Engineer: What is the target?

Analyst: A DUF2283 domain-containing protein from Actinomycetota, possibly just one domain of it. The site is mostly strands and loops, mixing acidic residues and arginines with aromatic and aliphatic side chains.

Engineer: The target sequence is: MHEINVSVVSAEEASYGVAELWSDGRLIGFTQFDDGDLMLRIEPRDDGAAVVIGAHGLADALAEANRLLASY

The starting binder, a nanobody, is: EVQLVESGGGLVQTGGSLRLSCTASGSLSDIYYIGWYRQVPGTQYELVAGITLSGRTEYEDSVKGRFTISRDNAKNTLYLQMNSLKPEDTGMYYCAGSDLKLRTYSWGQGTQVTVSS

Structure prediction before any mutation:
Amino acid sequence: MHEINVSVVSAEEASYGVAELWSDGRLIGFTQFDDGDLMLRIEPRDDGAAVVIGAHGLADALAEANRLLASY
Amino acid sequence: EVQLVESGGGLVQTGGSLRLSCTASGSLSDIYYIGWYRQVPGTQYELVAGITLSGRTEYEDSVKGRFTISRDNAKNTLYLQMNSLKPEDTGMYYCAGSDLKLRTYSWGQGTQVTVSS
Repeated sequence: MHEINVSVVSAEEASYGVAELWSDGRLIGFTQFDDGDLMLRIEPRDDGAAVVIGAHGLADALAEANRLLASY
Repeated sequence: EVQLVESGGGLVQTGGSLRLSCTASGSLSDIYYIGWYRQVPGTQYELVAGITLSGRTEYEDSVKGRFTISRDNAKNTLYLQMNSLKPEDTGMYYCAGSDLKLRTYSWGQGTQVTVSS
């Protein structure tokens, strides 16, 4: 089971819409504002395999990202 | 557009050290997550180490304690300090990262590291 931990590091990163998504000490990706939209960048994996993420875990992580970003 | 250029590779004996550098043509601060990847010809690339703009790092298990990634945004340079090198560390080392402004993943040309026994 891979829990996704979400963090917003500072007000500066929050101003760009950046929330980091981490699992098992590895960066899964991070969010970013793009012209009013919140986008998710998923980091490529080094083994050539598809990035597989638990759908419910990702949904919870994105909701938390929105909540944290809104607190700034 | 950000271009990444690696340097610092070479031939070194087992137990030795090397410091790799990766210089960005633009602002390294535009790349939120950047890292070092390595490949032995005929194999897949593997992430060796990565670092966020905020300084949070990750390392492949086999290099933890021996390699240190760092970034100097003022000098537009990413570093990999490699200590206690082993023959299995031999490979082509690339720096690569996501440009926040261009929605692109940028890769360098690579620098060869060869560790002799």

How does it sit?

Analyst: Its three CDR loops contact the site, and its framework meets the target loop around D46 and D47. Numbering is sequential along each chain, not by an antibody scheme. All structures and binding outcomes here are computed, with no affinity measurements behind them.

Engineer: Would I34M+R103I disrupt binding to the target?

Analyst: Yes, predicted binding is severely disrupted. In the starting binder, CDR1's I34 makes no stable contact, while CDR3's R103 forms a salt bridge with target D34. Isoleucine cannot pair charges, but the variant has no reliable pose, and neither mutation can be blamed alone.

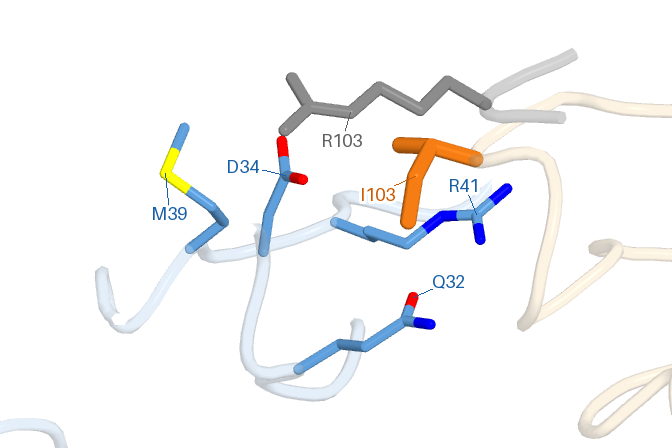
R103I near target Q32, D34, M39 and R41, with the old side chain gray, the new one orange and target residues blue. Only one of the repeated predictions is pictured each time, with dashes for its possible hydrogen bonds; the description keeps to bonds found in a majority of the models.

Engineer: Does Y33F+R103P strengthen the binder's hold?

Analyst: No, predicted binding stays roughly level, so the starting sequence remains the working design. In CDR1, phenylalanine rests against target L27 and E43 as tyrosine does, suggesting the ring matters more than the hydroxyl. Binder P103 gives up the salt bridge and only grazes target R41, so that bridge looks dispensable.

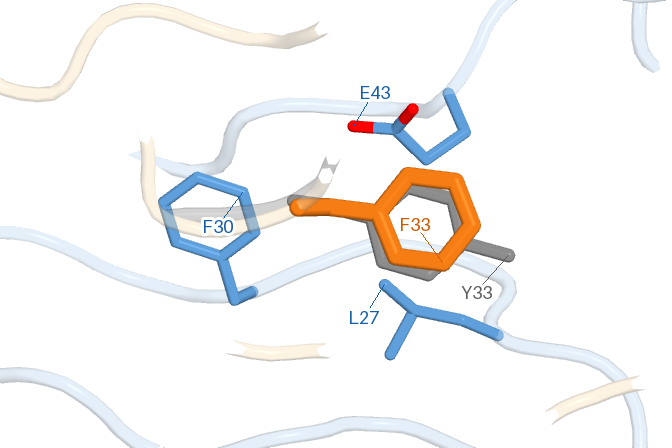
Y33F beside target L27, F30 and E43.

Engineer: Might Y32H+L100G make this a weaker binder?

Analyst: Yes, far weaker in the prediction, with no dependable pose. Binder Y32, in CDR1, lies against target E13, V18, E20 and F30 and hydrogen-bonds to E20. Binder L100, in CDR3, meets target Q32 through both side chain and backbone. A smaller ring and a bare glycine plausibly remove too much packing.

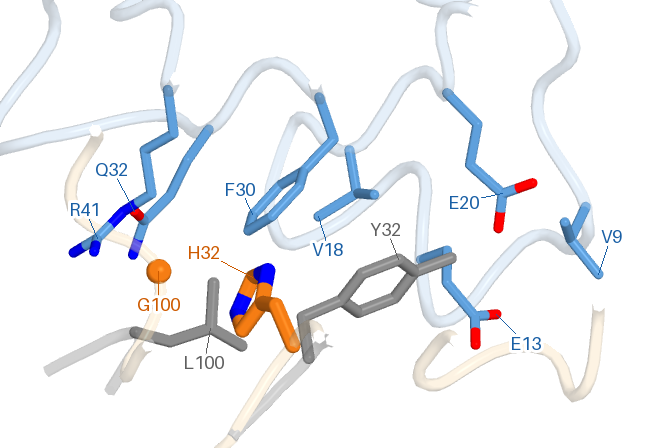
Y32H+L100G overlaid on the earlier pose, with target V18, E20, F30 and Q32.

Engineer: Verdict on S98R+R103L?

Analyst: Strongly detrimental, as modelled, leaving no trustworthy pose. CDR3's S98 only brushes target F30, R41 and E43, and a long, positive arginine might crowd that space or repel R41. Leucine also cannot keep the salt bridge to target D34, so the cause is unresolved.

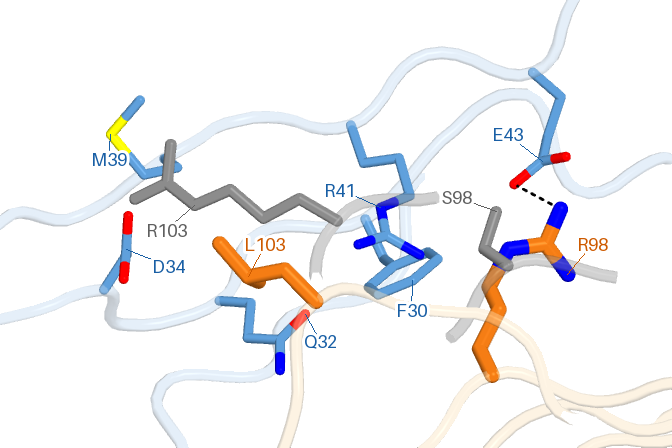
S98R+R103L among target F30, D34, R41 and E43.

Engineer: Would Y32D+R56K disrupt binding?

Analyst: Yes, badly: the prediction settles on no clear pose. Aspartate replaces the binder's well-packed ring with a negative charge near target E13 and E20, a likely mismatch. In CDR2, lysine keeps R56's charge but lacks the flat guanidinium group that could suit its partner, target W22.

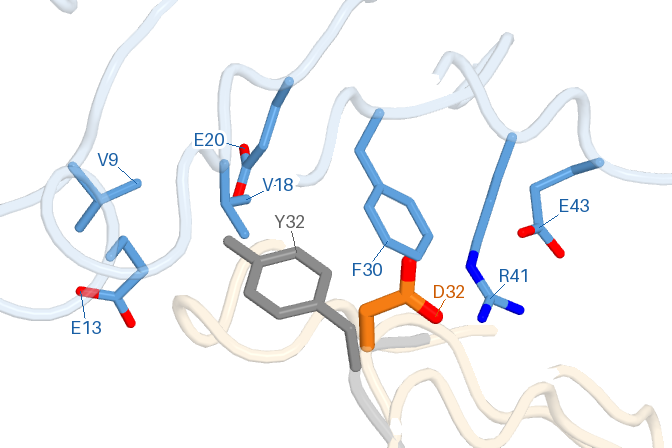
Y32D superimposed on the earlier pose, near target E13, V18, E20 and F30.

Engineer: Does Y33K+S98G tighten the hold?

Analyst: No, predicted binding gets much weaker, and the pose is uncertain. Lysine could complement target E43, but it removes the binder ring lying on that residue and L27. Glycine drops binder S98's light contacts and may loosen CDR3. Either could be responsible.

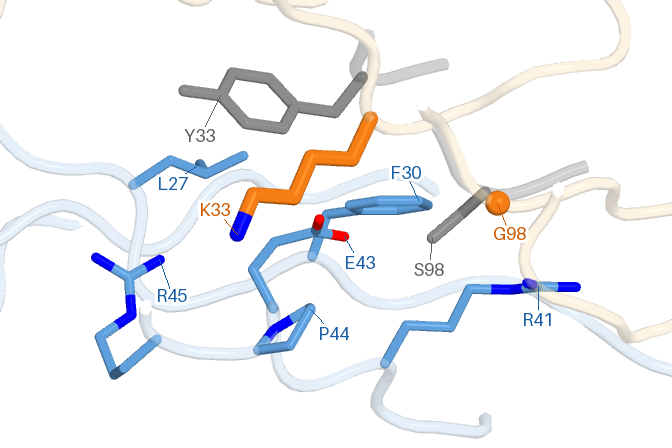
Y33K+S98G placed on the earlier pose, with target L27, F30, R41 and E43.

Engineer: I wonder whether D99Y+R103H weakens the binder.

Analyst: Yes, it is predicted to be weaker. In CDR3, Y99 keeps aspartate's backbone hydrogen bond to target R41, while H103 trades the salt bridge with target D34 for a hydrogen bond. Since proline is tolerated at 103, losing the negative charge near R41 may matter, though that is an inference.

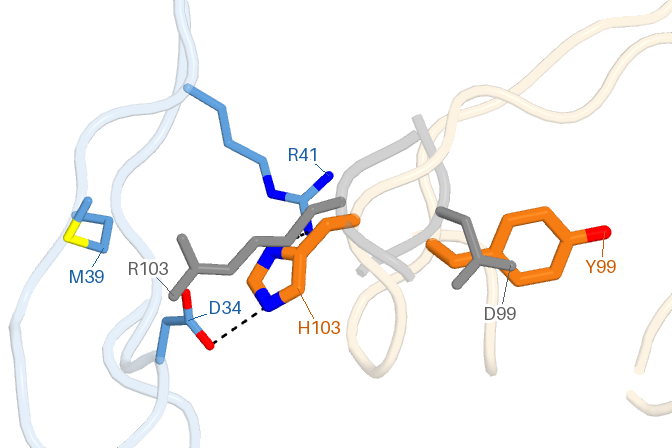
D99Y+R103H beside target D34, M39 and R41.

Engineer: Verdict on G55R+R103G?

Analyst: Very detrimental in the prediction, with no convincing pose. CDR2's G55 has no lasting target contact, and binder R103 loses its means of pairing with target D34. Removing one glycine and adding another could alter both loops' shapes, but the contacts don't settle it.

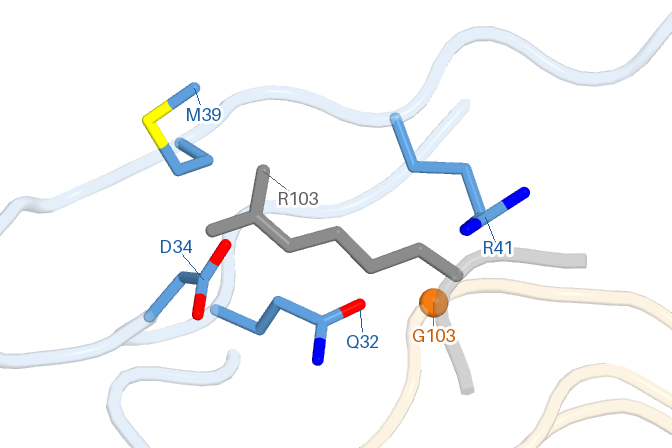
R103G near target Q32, D34, M39 and R41.

Engineer: Would T104I+Y105W disrupt binding?

Analyst: Yes, predicted binding suffers heavily, and no pose is reliable. In CDR3, T104 only skims target R41, while Y105 hydrogen-bonds to target E43 and leans on P44. Tryptophan may be too bulky there, or isoleucine may disturb the loop.

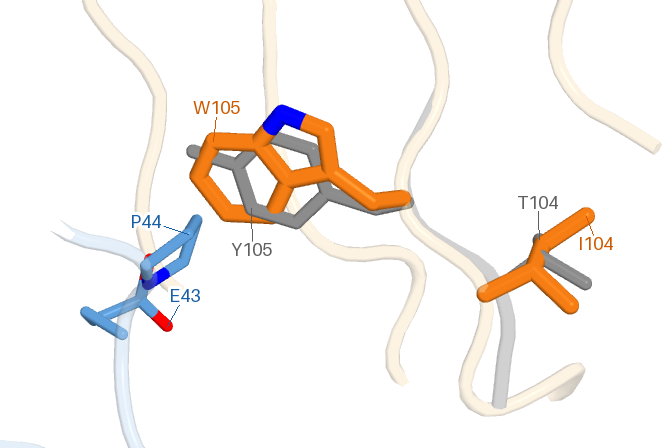
T104I+Y105W overlaid on the earlier pose, beside target E43 and P44.

Engineer: Does S54P+Y105F strengthen the hold?

Analyst: Yes, predicted binding strengthens, and this becomes the working design. In CDR2, P54 loses serine's hydrogen bond to target E20 but keeps touching V9 and adds E13. Binder F105 loses its hydrogen bond to target E43 while staying on P44. Elsewhere, binder Y37 and R103 gain hydrogen bonds to the backbones of target P44 and F33, respectively, and binder S98 settles against target F30. Better fit may outweigh the lost bonds, though neither mutation is isolated.

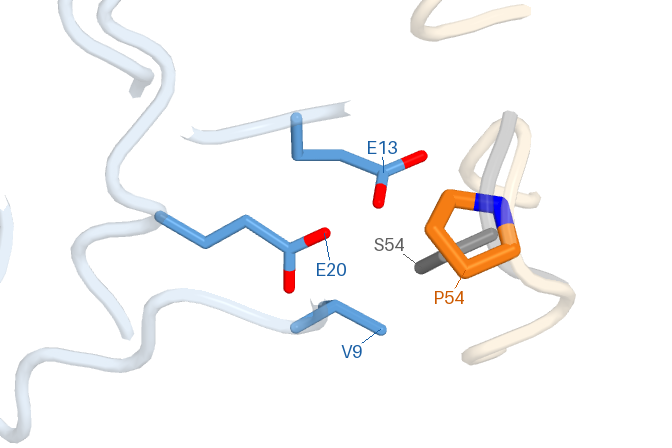
S54P beside target V9, E13 and E20.

Engineer: Could you tell me whether I34M+R103T makes it weaker?

Analyst: Not weaker; stronger, in fact, as predicted, so both mutations carry forward. Binder M34, like isoleucine, has no stable target contact. Binder T103 only grazes target R41, giving up arginine's contacts with Q32, F33 and D34. Meanwhile CDR2 engages further: its T52 hydrogen-bonds to target E20, and its E58 pairs with target R26 and rests on L27. Binder S98 and T104 lose contacts, however, so the mutated sites don't directly explain the gain.

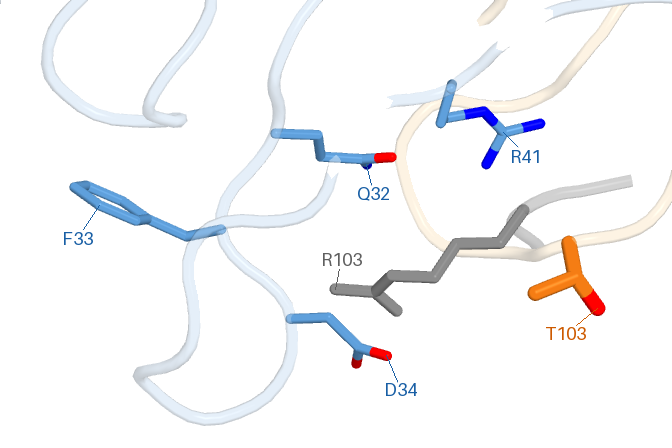
R103T near target Q32, F33, D34 and R41.

Engineer: Verdict on T103G+F105R?

Analyst: Strongly detrimental, by prediction. Binder G103 brushes target R41 as threonine does. Binder R105 stays on target P44 and turns phenylalanine's packing against E43 into a salt bridge. Yet framework Y37 loses its hydrogen bond to target P44, and framework Y45 lets go of target D47. A new charge pair apparently cannot make up for the disturbance nearby.

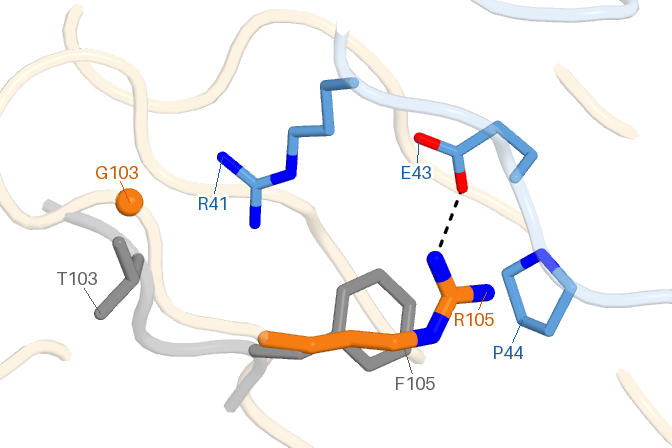
T103G+F105R beside target R41, E43 and P44.

Engineer: Would T57E+L100A disrupt binding?

Analyst: Yes, predicted binding drops sharply. CDR2's position 57 hardly meets target W22 and G25 with either side chain. Binder A100 keeps the backbone hydrogen bond to target Q32 but loses leucine's packing, and a backbone bond to target R41 shifts from binder D99 to T104. The lost packing is a plausible cause, though glutamate's added charge could contribute.

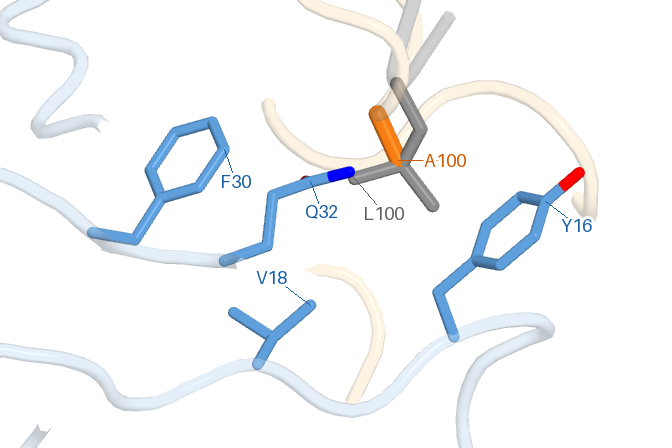
L100A near target Y16, V18, F30 and Q32.

Engineer: Does R56Y+L100Y strengthen the hold?

Analyst: No, predicted binding is far weaker, without a credible pose. The working design has R56 on target W22 and L100 on target Q32. Tyrosines offer broad packing surfaces, but their rigid rings may not fit where those more flexible side chains do.

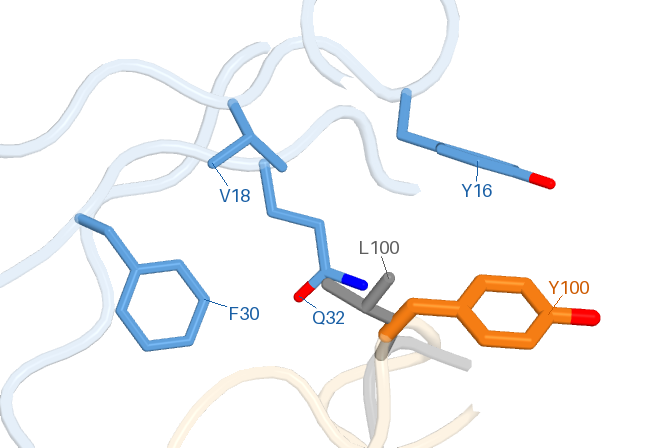
L100Y superimposed on the earlier pose, with target Y16, V18, F30 and Q32.

Engineer: I'm curious whether Y33T+R56L makes a weaker binder.

Analyst: Yes, much weaker as modelled, and the pose is unresolved. Binder Y33 lies against target L27 and E43 and, in the working design, hydrogen-bonds to R45. Threonine is probably too short for those contacts. Leucine also lacks arginine's reach and charge beside target W22.

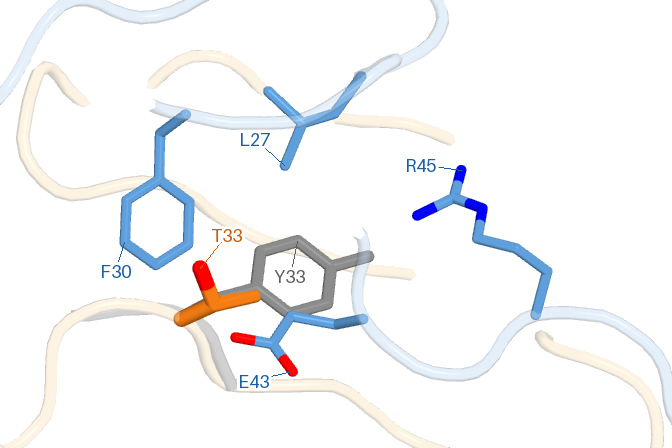
Y33T placed on the earlier pose, near target L27, F30, E43 and R45.

Engineer: Verdict on L102Y+F105L?

Analyst: Predicted to be very detrimental. In CDR3, Y102 loses leucine's backbone hydrogen bond to target R41. Binder L105 only skims target R41 and P44, whereas phenylalanine sits against E43 and P44. Binder Y45 and T52 also lose hydrogen bonds to target D47 and E20, respectively. Hydrophobicity alone seems insufficient at 105, although the other mutation clouds that reading.

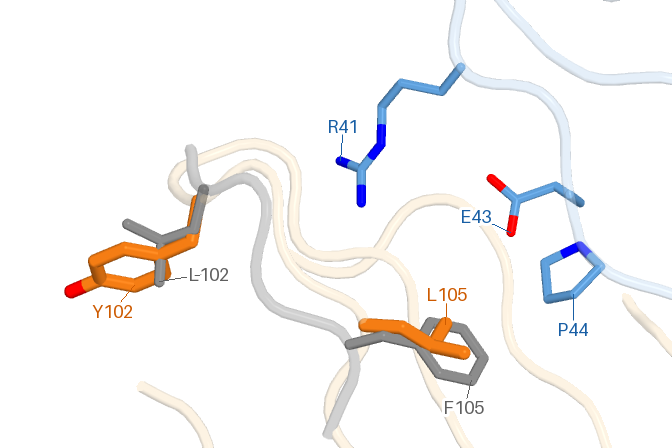
L102Y+F105L beside target R41, E43 and P44.

Engineer: Would D99E+T103I disrupt binding?

Analyst: No, it enhances predicted binding, and both mutations are kept. Binder E99 preserves the negative charge and the backbone hydrogen bond to target R41. Binder I103 nestles against target Q32, D34 and R41, where threonine only grazes R41. Binder S98 gains packing on target F30 and E43, and binder T104 regains its backbone bond to R41, though binder Y33 leaves target E43. Fuller packing may explain the gain. I103 and M34 also appear together in a poorly scoring earlier variant, so their effect seems to depend on the surrounding sequence.

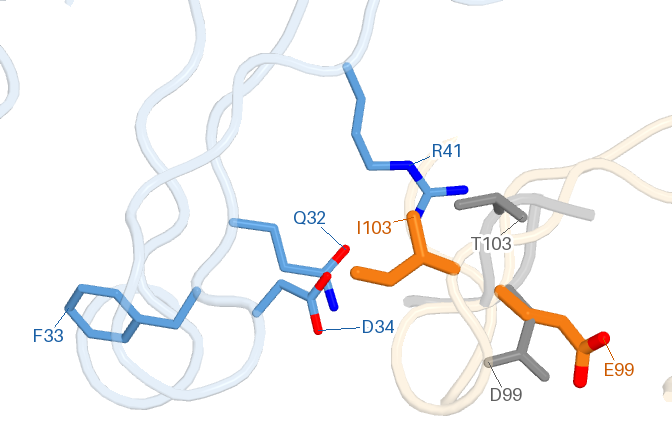
D99E+T103I near target Q32, F33, D34 and R41.

Engineer: Which design is best overall?

Analyst: That one, carrying I34M+S54P+D99E+R103I+Y105F relative to the start. It is predicted to bind far better, with a confidently modelled interface.

Its sequence is: EVQLVESGGGLVQTGGSLRLSCTASGSLSDIYYMGWYRQVPGTQYELVAGITLPGRTEYEDSVKGRFTISRDNAKNTLYLQMNSLKPEDTGMYYCAGSELKLITFSWGQGTQVTVSS

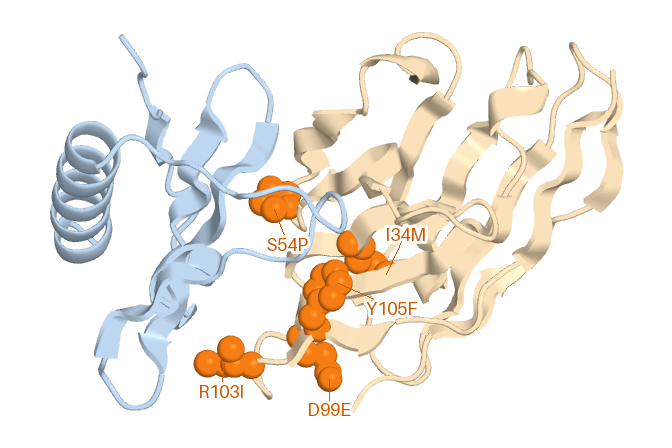
The final complex, with the target pale blue, the binder pale orange and side chains differing from the start as orange spheres.

Engineer: So what does this target want from a binder?

Analyst: The predictions favor aromatic rings at binder 32, 33 and 105: tyrosine against target V18, E20 and F30, tyrosine or phenylalanine on target L27, and phenylalanine on target E43 and P44. In CDR2, they favor proline at 54 against target V9, arginine at 56 on target W22, and glutamate at 58 pairing with target R26 and R45.

In CDR3, they favor a small serine at 98, an acidic residue at 99, leucine at 100 against target Y16 and Q32, and, in this background, isoleucine at 103. Backbone hydrogen bonds to target Q32 and R41 support that loop, while framework Y37, Y45 and L47 hold the target loop from P44 to D47.

They disfavor removing those rings, shrinking or enlarging binder L100, replacing binder R56, and adding glycines to CDR3. Because the mutations come in pairs, these preferences are inferences, but preserving close packing appears to matter more than keeping or adding any one salt bridge.